# Stepwise replacements in an antibody Fv against a DUF2867 protein

The target is a DUF2867 domain-containing protein from Actinomycetes.

Target sequence: MTQEPAHLDDHHVLIHASRDRVWQAVLEQSEKILRRGKPLAWILGANPPNGFAVTAEEPHHRLDLAGRHRFATYLLRFELTAAPEQGGSTVLVARSYANFHGLTGHAYRAALIASGGHVAVVRLMLRAVRTAATAR

Starting Fv, with VH and VL each numbered sequentially: VH: QVQLVQSGAEVKKPGSSVKVSCKASGGTLSNMLAHWVRQAPGQGLEWIGRIIDIFDTTNYNQKFKGRATITADKSTSTAYMELSSLRSEDTAVYYCARYKYTLGKFNSYWGQGTLVTVSS VL: QIQLTQSPSSLSASVGDRVTITCSASSSVSYIYWYQQKPGKAPKAWIYYTDKLASGVPSRFSGSGSGTDYTLTISSLQPEDFATYYCQQQGRSTDTFGGGTKVEIK

Predicted complex (target, then binder):
Amino acid sequence: MTQEPAHLDDHHVLIHASRDRVWQAVLEQSEKILRRGKPLAWILGANPPNGFAVTAEEPHHRLDLAGRHRFATYLLRFELTAAPEQGGSTVLVARSYANFHGLTGHAYRAALIASGGHVAVVRLMLRAVRTAATAR
Amino acid sequence: QVQLVQSGAEVKKPGSSVKVSCKASGGTLSNMLAHWVRQAPGQGLEWIGRIIDIFDTTNYNQKFKGRATITADKSTSTAYMELSSLRSEDTAVYYCARYKYTLGKFNSYWGQGTLVTVSS
Amino acid sequence: QIQLTQSPSSLSASVGDRVTITCSASSSVSYIYWYQQKPGKAPKAWIYYTDKLASGVPSRFSGSGSGTDYTLTISSLQPEDFATYYCQQQGRSTDTFGGGTKVEIK
Repeated sequence: MTQEPAHLDDHHVLIHASRDRVWQAVLEQSEKILRRGKPLAWILGANPPNGFAVTAEEPHHRLDLAGRHRFATYLLRFELTAAPEQGGSTVLVARSYANFHGLTGHAYRAALIASGGHVAVVRLMLRAVRTAATAR
Repeated sequence: QVQLVQSGAEVKKPGSSVKVSCKASGGTLSNMLAHWVRQAPGQGLEWIGRIIDIFDTTNYNQKFKGRATITADKSTSTAYMELSSLRSEDTAVYYCARYKYTLGKFNSYWGQGTLVTVSS
Repeated sequence: QIQLTQSPSSLSASVGDRVTITCSASSSVSYIYWYQQKPGKAPKAWIYYTDKLASGVPSRFSGSGSGTDYTLTISSLQPEDFATYYCQQQGRSTDTFGGGTKVEIK
């Protein structure tokens, strides 16, 4: 039986580049996420310490980044599909999942949603991928 | 370097259970997924199931569903596989394996294997 | 659940021979992994994502295929290549191994 954290939200972007180019951009941006320790991740007590580990990879289709910190257990899933009309474009979806731990975790969730921080970070990541995929 | 060390060989009677352990050293479970694979004498590899340590989620080969239980203890970096209602055809070497995905690359790390012999 | 059928189940070959091993899936898969196993040893990752060589794997090995049909090829067989080779698919929740191909010295 598979138990994933609860679905939080989806965000998507249409990228005018091939699936292969978008996939490479996803890997590049994810590598930046995974490479370096982050002060906020350290303060939150993240495991892994850099915030994320890859828990699934289907090249050119899906990348799962997961982690756990003091307030939440979380999964960020990138999925790629070709845009059917143009054939040269790709839809990239970022799906977020999280289970929030106890009363303090639910308070953290409320603050994260109220600040707009989660949505801002995810949209920034999607824009970074689009920029990387279309610059080449 | 990640090393996986499994518990020692066991001889079991039909109908009993076995629990094999697999301790990781030189790494942590949070960066890898634990899988269990067996190999009967002279036969091929057969996937039993896995656990995703971060979520404590498990998936099993349908053949073993109801008989196999995979768990992990994060504090000791140890994964476990328990197989119940043993039969003679469960005689095999049982391997733990840990998959590591590294953004476009893949590797697997394997324990030394644990021979489980089921005989009356 | 996807089934993988390897062919042949065993083969005999001489040093220097070109060897090809096939792996057929019961339904389309995106990628195949290959493992090498020597007697008394645990398997080793050999080829991942269909055509990428694991670290330390000699360039005489190659992988190819798509959909349901995949191959592992050894361009010039060497003495250290005598082993059993397994294909594997990794699905969303379950993995499957092929039955193995034993490569023996002629």

All structures and changes in binding described here come from prediction, not experiment.

## Step 1: VL tyrosine 31 to asparagine

VL Tyr31, in CDR-L1, rests against target Glu58 and Pro59. With asparagine, predicted binding is improved, and this variant becomes the running best. Asn31 only grazes those residues. Since less contact does better, the bulky ring may have been an awkward fit, though the contacts alone do not explain the gain.

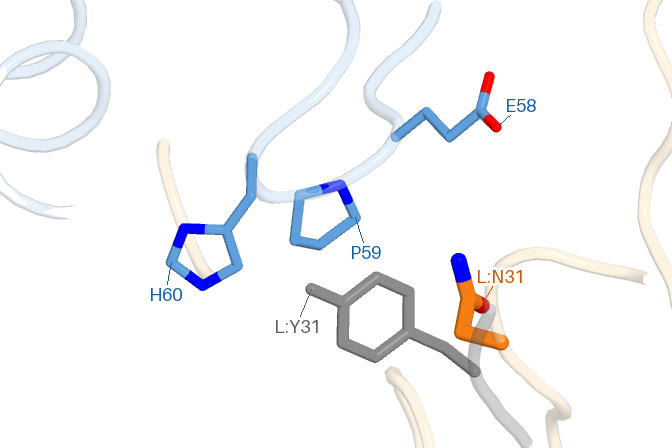
VL tyrosine 31 to asparagine, with the old side chain gray, the new one orange, and target Glu58, Pro59 and His60 blue. Here and below, any dashes link polar atoms that lie close in one sampled model; the text goes by what most predictions agree on, which may be fewer bonds.

## Step 2: VH glycine 104 to leucine

VH Gly104, in CDR-H3, hydrogen bonds through its backbone to target Glu57. Leucine is predicted to be very harmful and is dropped. The variant cannot be placed reliably on the target. A backbone approaching this closely probably leaves no room for a large side chain.

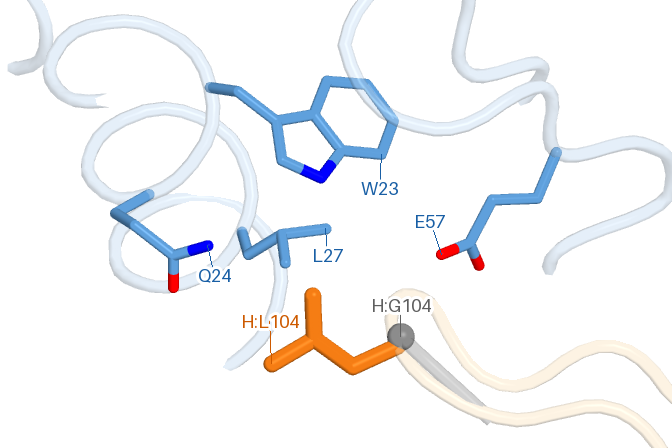
VH glycine 104 to leucine, overlaid on the earlier design's pose, with target Trp23, Gln24, Leu27 and Glu57.

## Step 3: VH glycine 104 to alanine

Alanine adds just a methyl group to the same glycine beside target Glu57. Predicted affinity falls, so glycine stays. Ala104 keeps the backbone hydrogen bond, but neighboring VH Leu103 loses its own to Glu57, and VH Lys74 comes near the like-charged target Arg68. Together with the leucine result, this suggests that the loop needs glycine's small size or backbone freedom.

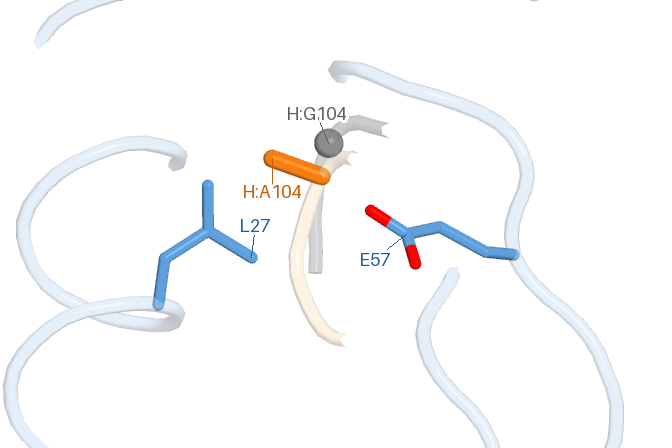
VH glycine 104 to alanine, beside target Leu27 and Glu57.

## Step 4: VH threonine 58 to valine

VH Thr58, in CDR-H2, lightly brushes target Met1. Predicted binding is essentially unchanged by valine, and the running best stands. Val58 skims target Met1 and Thr2, while VH Lys74 again approaches target Arg68. Exchanging a hydroxyl for a methyl probably matters little where contact is so light.

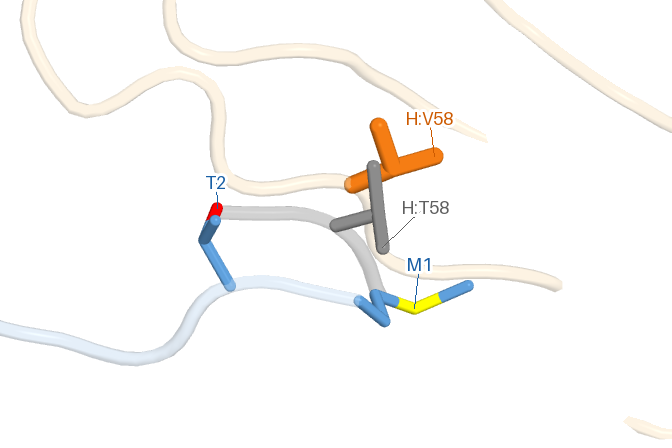
VH threonine 58 to valine, near target Met1 and Thr2.

## Step 5: VH leucine 33 to proline

VH Leu33, in CDR-H1, lies against Thr55 on a target strand. The proline variant is more likely to bind, by the model, and is carried forward. Pro33 retains the Thr55 contact, while VH Leu103 loses its packing against target Leu34. No added contact explains the gain; proline's ring restricts the backbone and may hold CDR-H1 in a suitable shape.

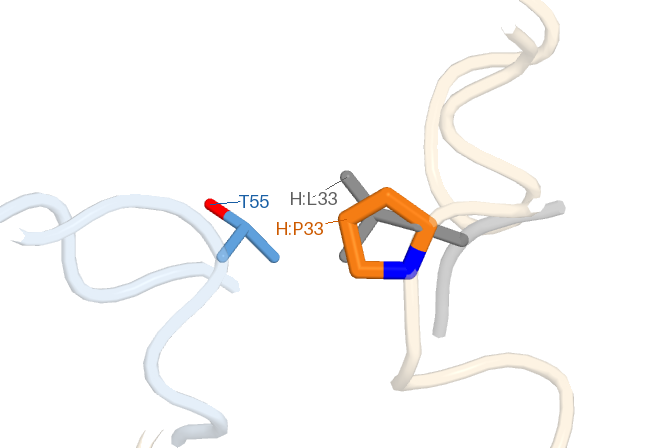
VH leucine 33 to proline, next to target Thr55.

## Step 6: VH asparagine 31 to serine

VH Asn31, also in CDR-H1, contacts target Pro48 and Ala53. Serine is predicted to be harmless but offers no advantage, so asparagine remains. The shorter Ser31 makes only glancing contact with target Ala53, Val54 and Thr55, suggesting that close packing here contributes little.

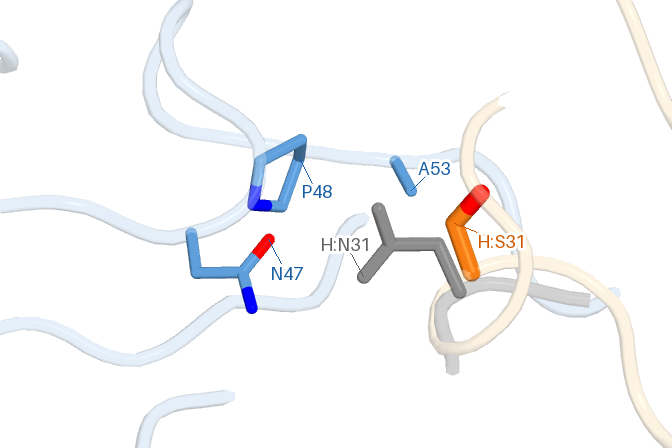
VH asparagine 31 to serine, with target Asn47, Pro48 and Ala53.

## Step 7: VH tyrosine 101 to asparagine

VH Tyr101, in CDR-H3, lies along the target strand formed by Val54, Thr55, Ala56 and Glu57. Predicted affinity falls sharply with asparagine, and tyrosine is retained. No dependable arrangement of the complex emerges. A small polar amide probably cannot cover this strand as a broad aromatic ring does. The same exchange was favorable at VL position 31, so a residue's value depends on its setting.

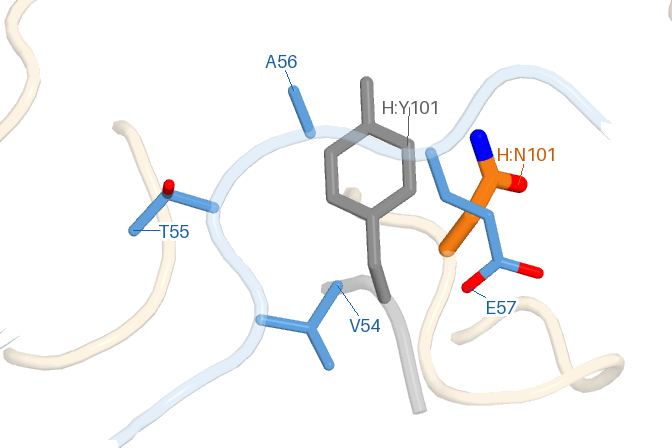
VH tyrosine 101 to asparagine, with target Val54 through Glu57.

## Step 8: VH phenylalanine 55 to isoleucine

VH Phe55, in CDR-H2, sits on a patch made of target Pro5, Ala66, Thr73 and Leu75. Isoleucine is predicted to be helpful and joins the running best. Ile55 gives up Leu75 but keeps the rest of the patch, and adjacent VH Asp56 gains a salt bridge to target Arg68. A smaller side chain that is still hydrophobic may let the loop settle where those charges can pair.

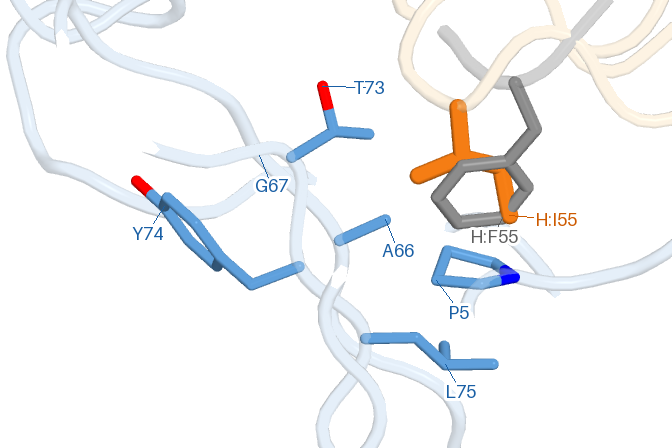
VH phenylalanine 55 to isoleucine, among target residues including Pro5, Ala66, Thr73 and Leu75.

## Step 9: VL glycine 91 to glutamine

VL Gly91, in CDR-L3, only just reaches target Arg62. With glutamine, predicted affinity holds about steady, and the replacement is not kept. Gln91 brushes target Glu58, which loses its contacts with VL Ser30 but gains a hydrogen bond from the VL Arg92 backbone. Among other shifts, VL Asn31 now meets target Pro59 and VH Asn31 meets target Pro48. These gains and losses may roughly cancel.

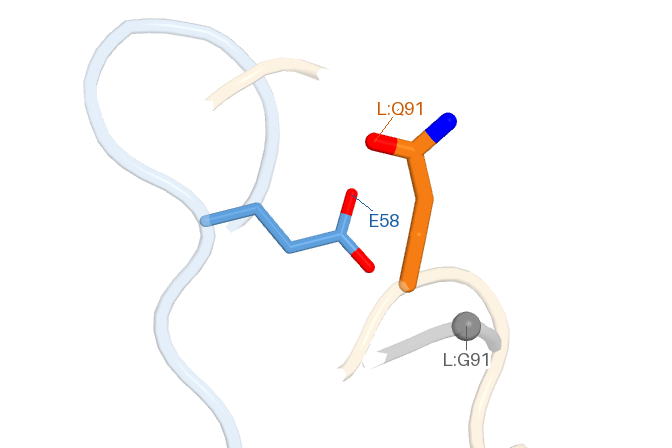
VL glycine 91 to glutamine, beside target Glu58.

## Step 10: VH threonine 58 to valine, in a new background

In the current running best, VH Thr58 hydrogen bonds to the backbone of target Met1. Valine again leaves predicted binding about the same, so threonine stays. Val58 bonds to Met1 backbone to backbone, and VL Arg92 gains packing against target Arg62. The hydroxyl seems dispensable, perhaps because the main chain can supply a substitute bond.

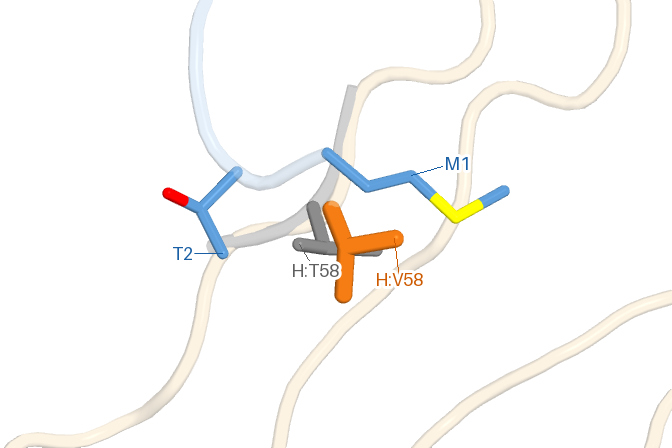
VH threonine 58 to valine, shown with target Met1 and Thr2.

## Step 11: VL arginine 92 to glutamate

VL Arg92, in CDR-L3, forms a salt bridge with target Glu79 but lies near the positive target Arg62 and Arg77. Reversing its charge is predicted to be harmless, without displacing the running best. Glu92 instead leans on Arg77 and forms a salt bridge with it. This mixed patch apparently offers a partner to either charge.

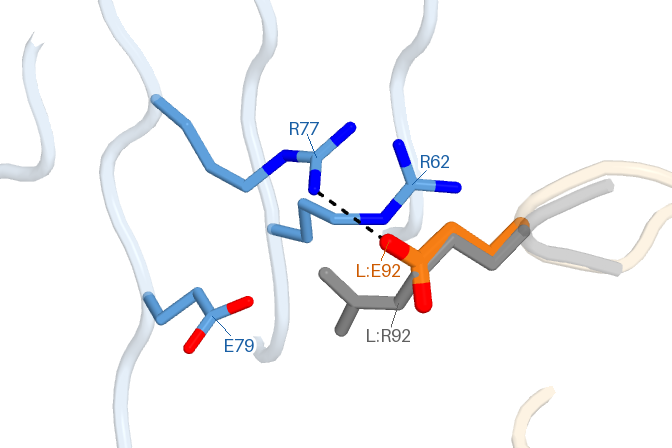
VL arginine 92 to glutamate, with target Arg62, Arg77 and Glu79.

## Step 12: VL arginine 92 to lysine

Lysine preserves the positive charge with which VL Arg92 pairs with target Glu79. By the model, the variant is about as likely to bind, and arginine is kept. Lys92 maintains that salt bridge and rests against target Arg62. As with glutamate, the result suggests that arginine's particular shape is not needed.

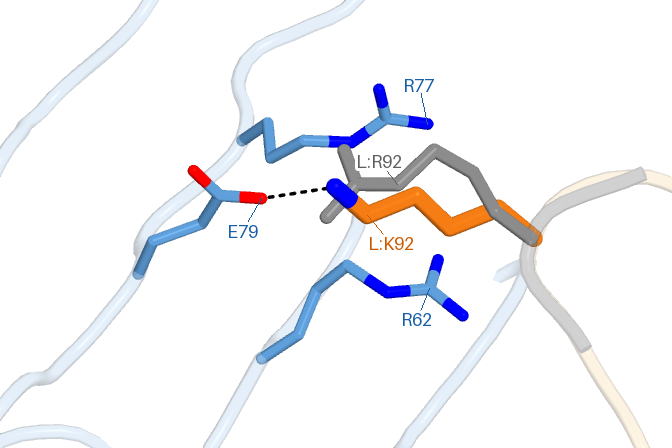
VL arginine 92 to lysine, with target Arg62, Arg77 and Glu79.

## Step 13: VH isoleucine 54 to aspartate

VH Ile54, in CDR-H2, covers target Ala66 and Gly67, and its backbone hydrogen bonds to target Arg68. Predicted binding is greatly reduced by aspartate, which is discarded. The model finds no trustworthy placement for this variant. Burying a carboxylate against these small, uncharged residues would probably strip away its water with little compensation, even with Arg68 nearby.

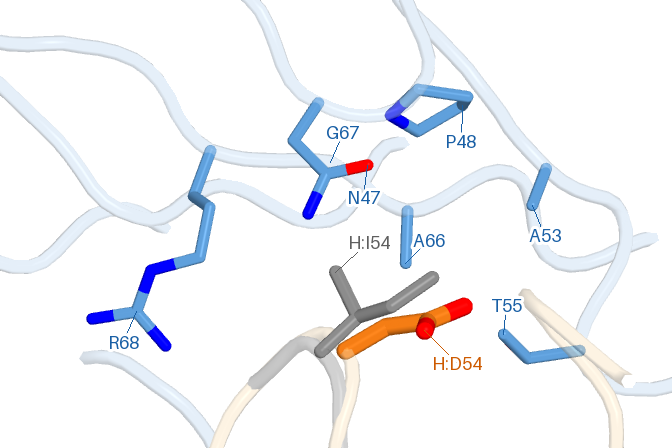
VH isoleucine 54 to aspartate, overlaid on the earlier design's pose, with target residues including Ala66, Gly67 and Arg68.

## Step 14: VH isoleucine 55 to proline

VH Ile55 contacts target Pro5, Ala66 and Thr73. The proline variant is far less likely to bind, by the model, so isoleucine remains. Pro55 reaches only Pro5. VH Ile54 now packs against target Arg68 but loses its backbone hydrogen bond to it, and VH Pro33 comes off target Thr55. Proline probably both underfills the patch and distorts CDR-H2.

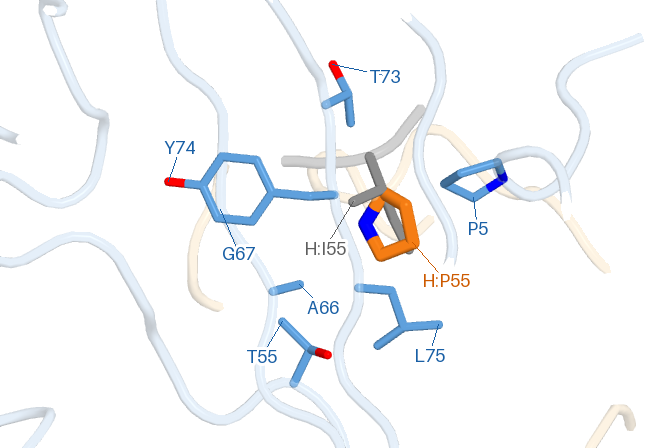
VH isoleucine 55 to proline, among target residues including Pro5, Thr55, Ala66 and Thr73.

## Step 15: VH threonine 58 to tyrosine

Tyrosine puts a large ring where VH Thr58 hydrogen bonds to the target Met1 backbone. Predicted affinity hardly moves, and the replacement is set aside. Tyr58 only skims target Met1, Thr2 and Gln3, while VL Arg92 gains contact with target Arg62. As the valine results also suggest, this position beside the target's N-terminus seems to be a tolerant edge.

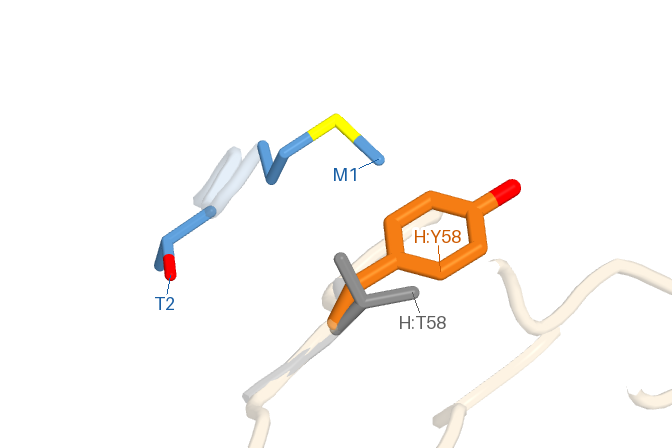
VH threonine 58 to tyrosine, near target Met1 and Thr2.

## The best design overall

The best design comes from step 8 and combines VL tyrosine 31 to asparagine, VH leucine 33 to proline and VH phenylalanine 55 to isoleucine. Its predicted binding is greatly improved over the start, and its interface is modelled with confidence.

Final sequence: VH: QVQLVQSGAEVKKPGSSVKVSCKASGGTLSNMPAHWVRQAPGQGLEWIGRIIDIIDTTNYNQKFKGRATITADKSTSTAYMELSSLRSEDTAVYYCARYKYTLGKFNSYWGQGTLVTVSS VL: QIQLTQSPSSLSASVGDRVTITCSASSSVSNIYWYQQKPGKAPKAWIYYTDKLASGVPSRFSGSGSGTDYTLTISSLQPEDFATYYCQQQGRSTDTFGGGTKVEIK

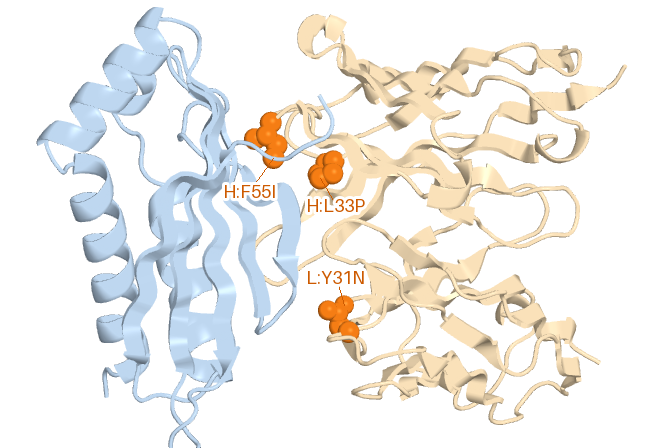
The whole final complex, with the target pale blue, the binder pale orange and side chains that differ from the start as orange spheres.

## What this target wants from a binder

The predictions favor an interface carried by CDR-H3 and CDR-H2. In CDR-H3, they favor the aromatic VH Tyr101 along target Val54 to Glu57, and glycine at VH 104, whose backbone bonds to Glu57. Between them, VH Leu103 nestles among target residues including Leu27, Leu34, Val54 and Leu63, although no replacement tests its importance.

In CDR-H2, they favor hydrophobic side chains at VH 54 and 55 around target Ala66, with isoleucine preferred over phenylalanine at 55 and VH Asp56 placed to pair with target Arg68. Elsewhere, proline is preferred to leucine at VH 33, and asparagine to tyrosine at VL 31. VH 31, VH 58, VL 91 and VL 92 tolerate the replacements tried, with no predicted gain.

The changes to avoid, by the model, are adding a side chain at VH 104, exchanging the ring at VH 101 for a small polar group, putting a negative charge at VH 54 and placing proline at VH 55.